Nanobody variants against the TOM1-like protein 2 GAT domain

The nanobody covered a helical surface of the human TOM1-like protein 2 GAT domain, where valine, leucine and methionine side chains lay among polar and charged ones.

Target sequence: EQIARLRSELDVVRGNTKVMSEMLTEMVPGQEDSSDLELLQELNRTCRAMQQRIVELISRVSNEEVTEELLHVNDDLNNVFLRYERFER

Starting nanobody: EVQLVESGGGLVQPGGSLTLSCAASGSISGIISRAWYRQAPGKKRELVAEITVFGSTKYMDSVKGRFTISRDNAKNSVYLQMNSLRAEDTAVYYCAAHDVNSRSPEDYHWGQGTLVTVSS

The two are predicted to dock like this:
């Protein structure tokens, strides 16, 4: 029950991360429209907030399979954040 | 806030086809994907198909090759073409919009659902 709810929350994070990654792949700096840029900025803020919860959960969850899921999601988030920072420059 | 309305459900024989529609009204700002979920009696709601704002699609394994999600941006609408229907596809089908601020699926914007019954 708790694990099922956590996995459903991870699905939301995966969805946000997927779209953020797609935006970073498709958008050309300086050629994006303002609505796409605003959405990317909002995704960055939301995903960073989600990461804070994920990092907290990694230290508290004892289920090995769930811990691996959390670590994979966290790695994906770090990847998109690095790409975002390069895009923003 | 966005409102979603499904249509196109009904009774169909095995092997038949149906097209579901999901019209969005209100602001779609902040919506990163649109999806179809379904819930059969006594079962948990499950993701059937999803399309992102960039057109990427994802399908559950049991519907791949039979169902197609598509969108019409001019009408703010998303469709689910269902072919080769089977009895196990019987469910209430819900459309959902994933808002960038959602923390869990309960925070998505949900339609009221449309019933699909596959029966001989």

All structures and binding outcomes here were predicted, not measured. Numbering ran sequentially along each chain, without an antibody scheme. Each variant edited the reference, the best nanobody so far, and was compared with it.

Threonine in place of Ser104 left computed binding about level. In CDR3, the serine had grazed target Glu9 and Val12. Threonine, one methyl larger, rested against Glu9 without evident benefit, and the starting design remained the reference.

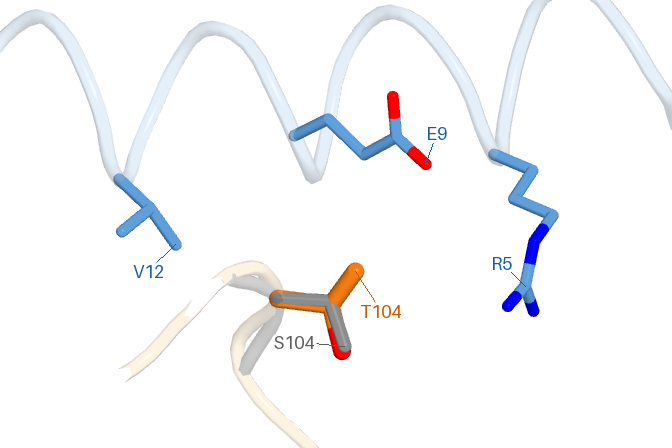
Threonine (orange) in place of Ser104 (gray), with target Arg5, Glu9 and Val12 (blue). Only one of the repeated predictions is pictured each time, with dashes for its possible hydrogen bonds; the text follows the consensus of the predictions, so the two can differ.

With phenylalanine in place of Val53, computed binding went up. This CDR2 valine had only brushed target Val19, whereas the ring reached target Asp36 and Leu39, probably burying more nonpolar surface. The variant became the reference.

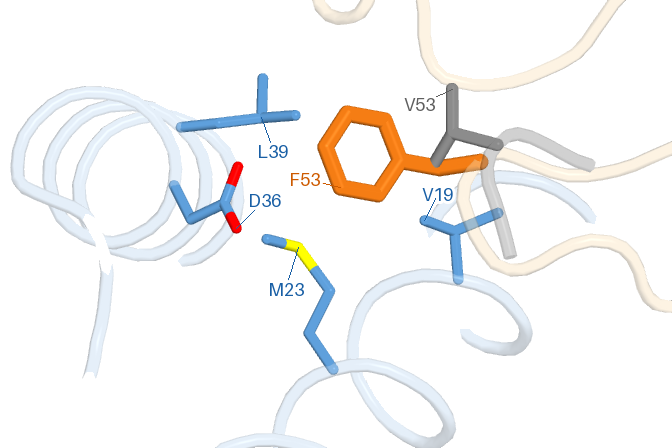
Phenylalanine in place of Val53, with target Val19, Met23, Asp36 and Leu39.

Leucine in place of Thr52, isoleucine in place of His98 and threonine in place of Ser104 sent computed binding far down. Thr52 had hydrogen-bonded to target Glu22, and His98 to target Asn16. Their nonpolar replacements could not supply those bonds, a plausible cause, but the new pose was too uncertain to interpret.

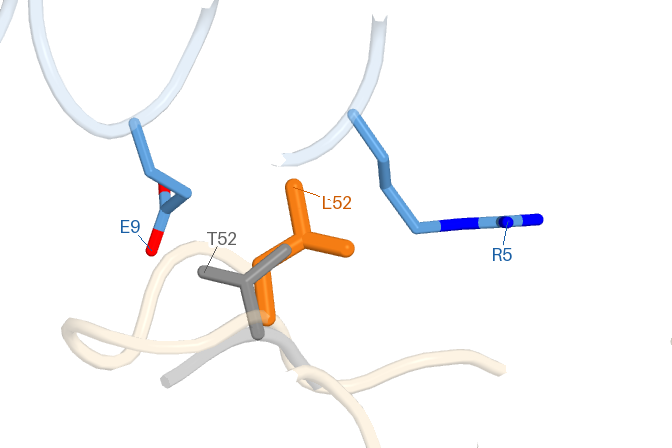
Leucine in place of Thr52, with the old binder laid onto the new pose and target Arg5 and Glu9 drawn.

Computed binding went down with tryptophan in place of Phe54. The larger CDR2 ring kept target Glu22, Met23 and Glu26 and added Met27, but CDR3 lost hydrogen bonds to target Asn16 and Thr46. The extra bulk may have shifted the nanobody.

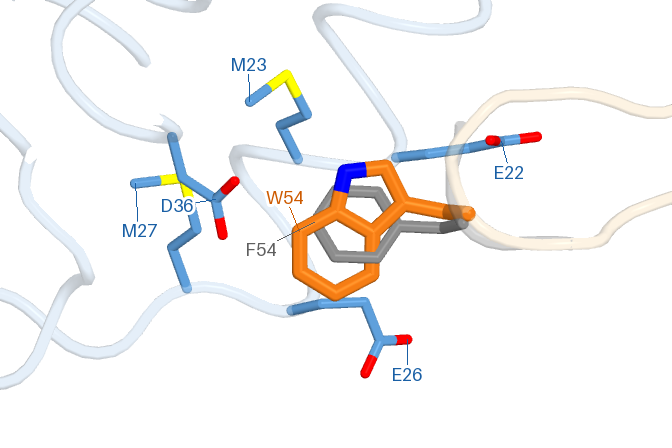
Tryptophan in place of Phe54, with target Glu22, Met23, Glu26 and Met27.

Leucine in place of His98, tyrosine in place of Ser104 and isoleucine in place of Pro105 brought computed binding down sharply. Leu98 still met target Gly15 but lost Val12 and the Asn16 hydrogen bond. New CDR3 contacts with target Arg5, Ser8 and Asp11 apparently could not compensate.

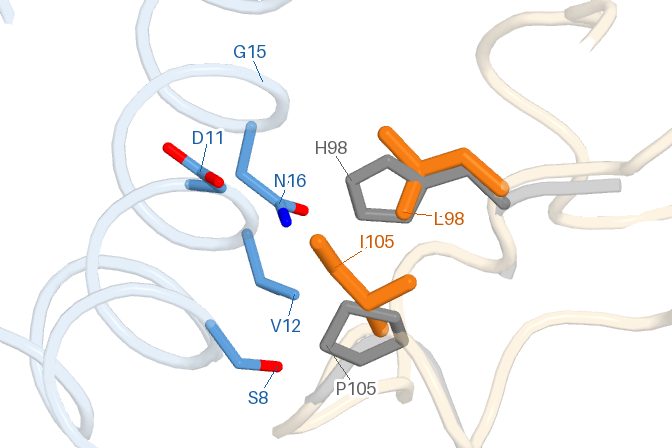
Isoleucine in place of Pro105 and leucine in place of His98, with target Ser8, Val12 and Asn16.

Isoleucine in place of Phe53, alanine in place of Phe54 and threonine in place of Ser104 raised computed binding. Position 53 moved from target Asp36 and Leu39 to Val19 and Met23, nonpolar partners suited to isoleucine. Ala54 retained only target Glu22, and Thr104 met target Glu9. A slimmer CDR2 may have fitted better, although no edit's share was isolated. All three were carried forward.

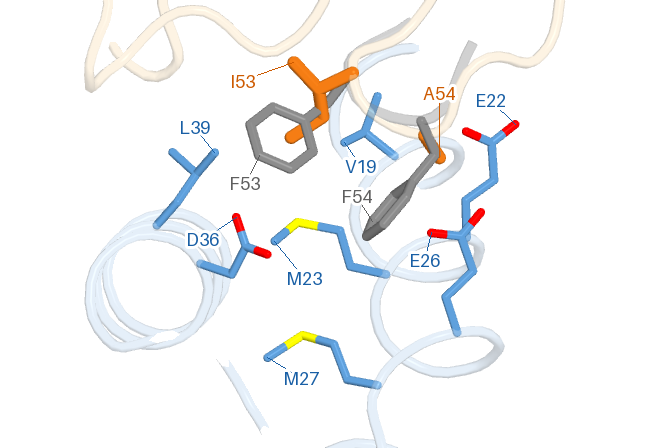
Isoleucine in place of Phe53 and alanine in place of Phe54, with target Val19, Glu22 and Met23.

Computed binding went up with tyrosine in place of Asn101, alanine in place of Ser102 and valine in place of Pro105. Tyr101 kept the hydrogen bond to target Glu42 and added packing against it, while position 102 stayed peripheral. Target Ser8 gained hydrogen bonds to the nanobody's Glu106 and Val105 backbone, perhaps because replacing proline freed a backbone amide. This combination became the reference.

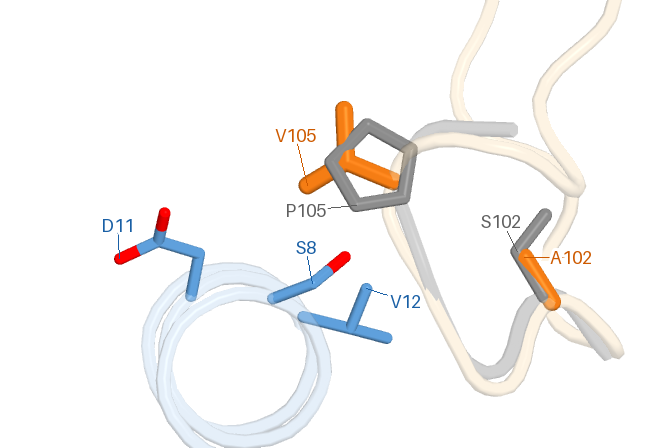
Valine in place of Pro105 and alanine in place of Ser102, with target Ser8, Asp11 and Val12.

Glutamine in place of Lys58, with phenylalanine in place of both Val100 and Thr104, scarcely moved computed binding. Phe100 added target Thr46 and a backbone bond to Asn16, Phe104 added target Glu9, and position 58 stayed marginal. Packing lost by the nanobody's Ile32, Ile53 and Tyr101 may have offset this. The reference stood.

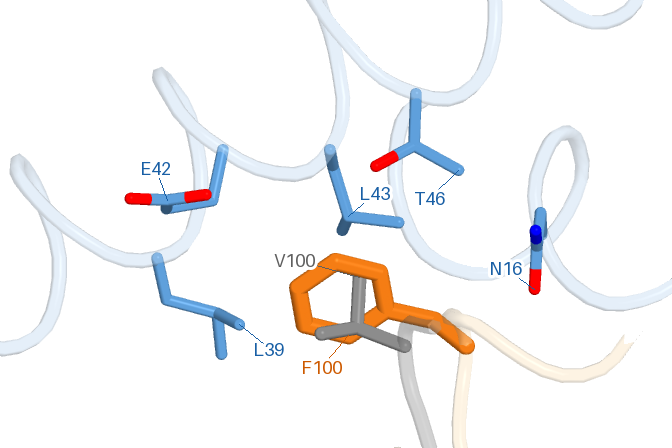
Phenylalanine in place of Val100, with target Asn16, Leu39, Glu42, Leu43 and Thr46.

With valine in place of Ile31, phenylalanine in place of Val100 and tyrosine in place of Thr104, computed binding held steady. Position 31 in CDR1 lost its faint touch on target Leu39. Both rings broadened their contacts, but the nanobody again gave up packing elsewhere, and the edits were dropped.

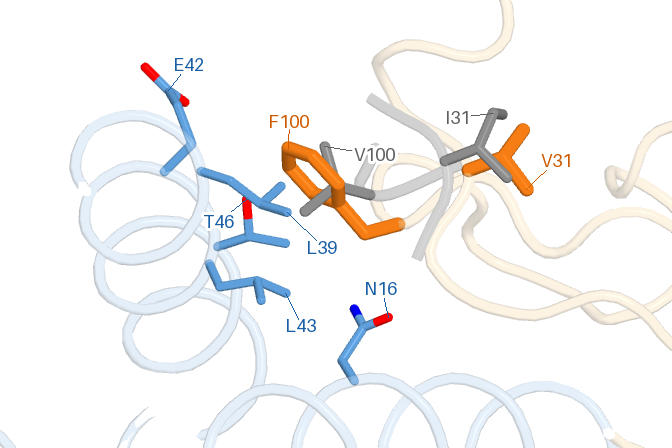
Phenylalanine in place of Val100 and valine in place of Ile31, with target Leu39, Glu42 and Leu43.

Glutamine in place of both Lys58 and His98, with lysine in place of Val100, drove computed binding far down. Gln58 hydrogen-bonded to target Lys18. Gln98 kept the bond to target Asn16 but lost Val12 and Gly15, while Lys100 formed a salt bridge with target Glu42 and lost Leu43. Polar pairing seemed a poor substitute for that packing.

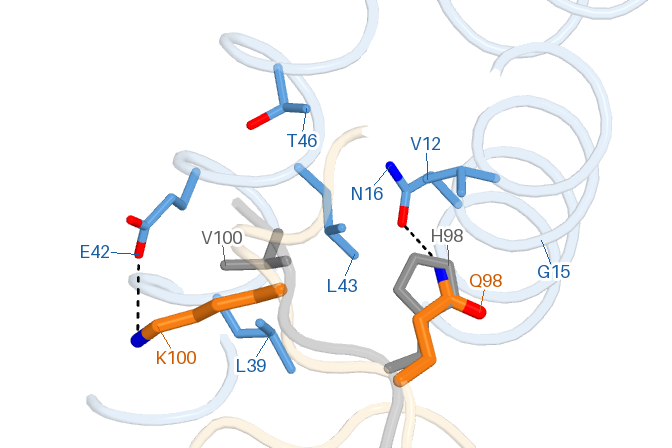
Lysine in place of Val100 and glutamine in place of His98, with target Val12, Asn16, Glu42 and Leu43.

Computed binding went down slightly with asparagine in place of Tyr101, glutamate in place of Thr104 and leucine in place of Tyr108. Glu104 made a salt bridge with target Arg5, but losing the tyrosines' packing against target Glu42 and Val12 possibly outweighed it.

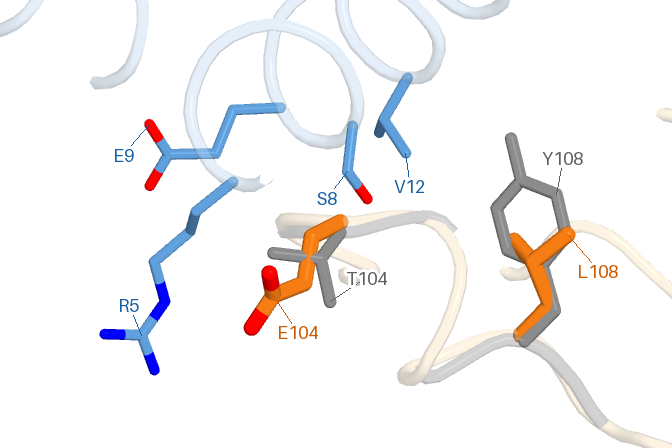
Glutamate in place of Thr104 and leucine in place of Tyr108, with target Arg5, Glu9 and Val12.

Histidine in place of Ala54 made little difference to computed binding. Where alanine had simply touched target Glu22, histidine hydrogen-bonded to it and reached Met23 and Glu26. The nanobody's Ile53 and Val100 lost some packing, suggesting an even trade, and the reference stayed.

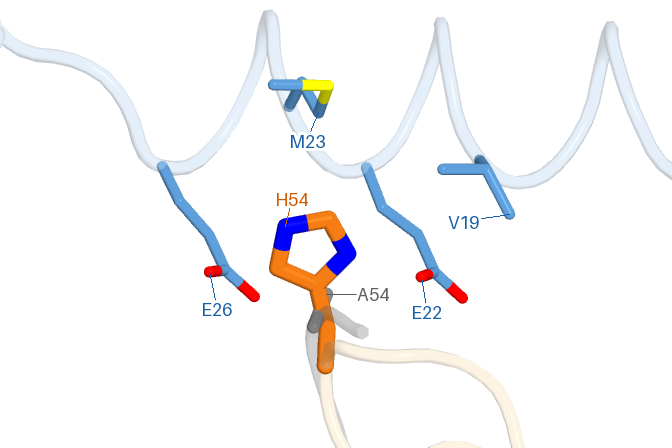
Histidine in place of Ala54, with target Val19, Glu22, Met23 and Glu26.

Arginine in place of both Gly30 and Ala54, with leucine in place of Tyr108, left computed binding essentially unchanged. Arg54 formed salt bridges with target Glu26 and Asp36, Arg30 remained at the fringe, and position 108 lost target Val12. Gains and losses presumably cancelled, and nothing was carried forward.

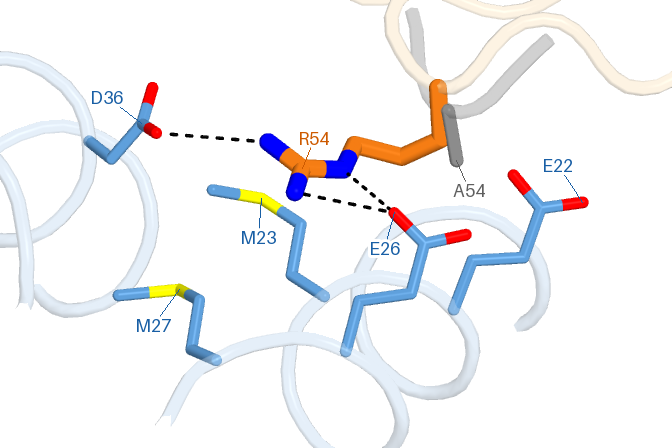
Arginine in place of Ala54, with target Glu22, Met23, Glu26 and Asp36.

With tyrosine in place of Ile32, histidine in place of Ala54 and phenylalanine in place of His98, computed binding went down steeply. Tyr32 hydrogen-bonded to target Asn16 but lost Leu39 and Leu43, and Phe98 had no stable partner. His54 lay away from target Glu22, and the nanobody's Thr52 lost its bond to that residue. The larger rings may have disrupted the central fit.

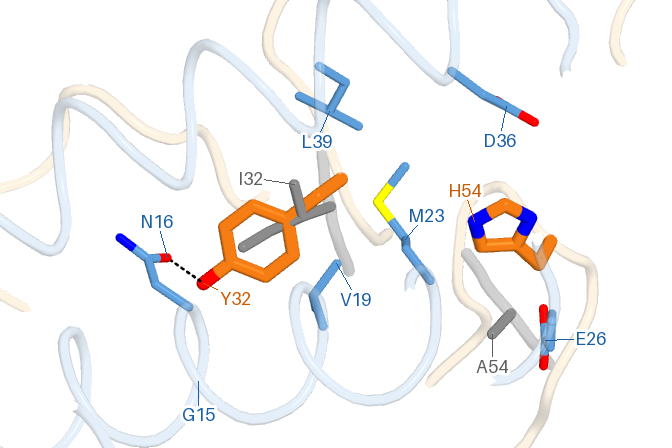
Tyrosine in place of Ile32 and histidine in place of Ala54, with target Asn16, Val19, Met23 and Glu26.

The best design overall carried Ile53, Ala54, Tyr101, Ala102, Thr104 and Val105. Its computed binding was far above the start's, and its interface was confidently predicted.

Final nanobody: EVQLVESGGGLVQPGGSLTLSCAASGSISGIISRAWYRQAPGKKRELVAEITIAGSTKYMDSVKGRFTISRDNAKNSVYLQMNSLRAEDTAVYYCAAHDVYARTVEDYHWGQGTLVTVSS

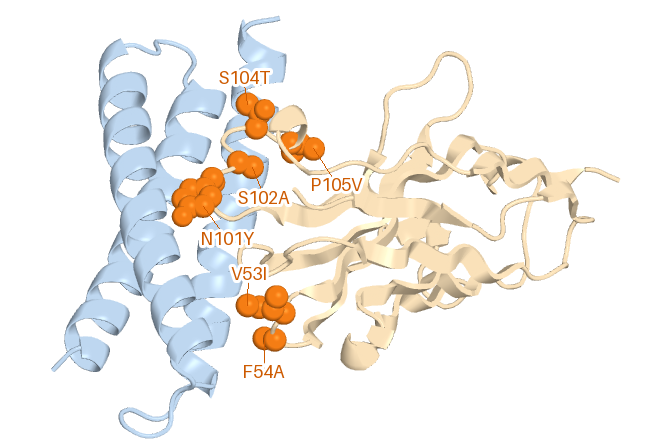
The final complex, with the target pale blue, the nanobody pale orange and side chains differing from the start as orange spheres.

The predictions favored aliphatic side chains at nanobody positions 32, 53 and 100, covering target Val19, Met23, Leu39 and Leu43. Hydrogen bonds surrounded them: Thr52 and Ser56 to target Glu22, Tyr101 to target Glu42, and the Val105 backbone and Glu106 to target Ser8. His98 both packed against target Val12 and Gly15 and bonded to Asn16. Every variant replacing it fared far worse, though each carried other edits too.

At nanobody position 54, alanine sufficed and tryptophan was unfavorable. Variants with added rings at 100 and 104, or new salt bridges, brought no net gain. The predictions thus favored keeping His98 and the nonpolar core, and avoiding extra bulk or charge that came at the cost of existing packing.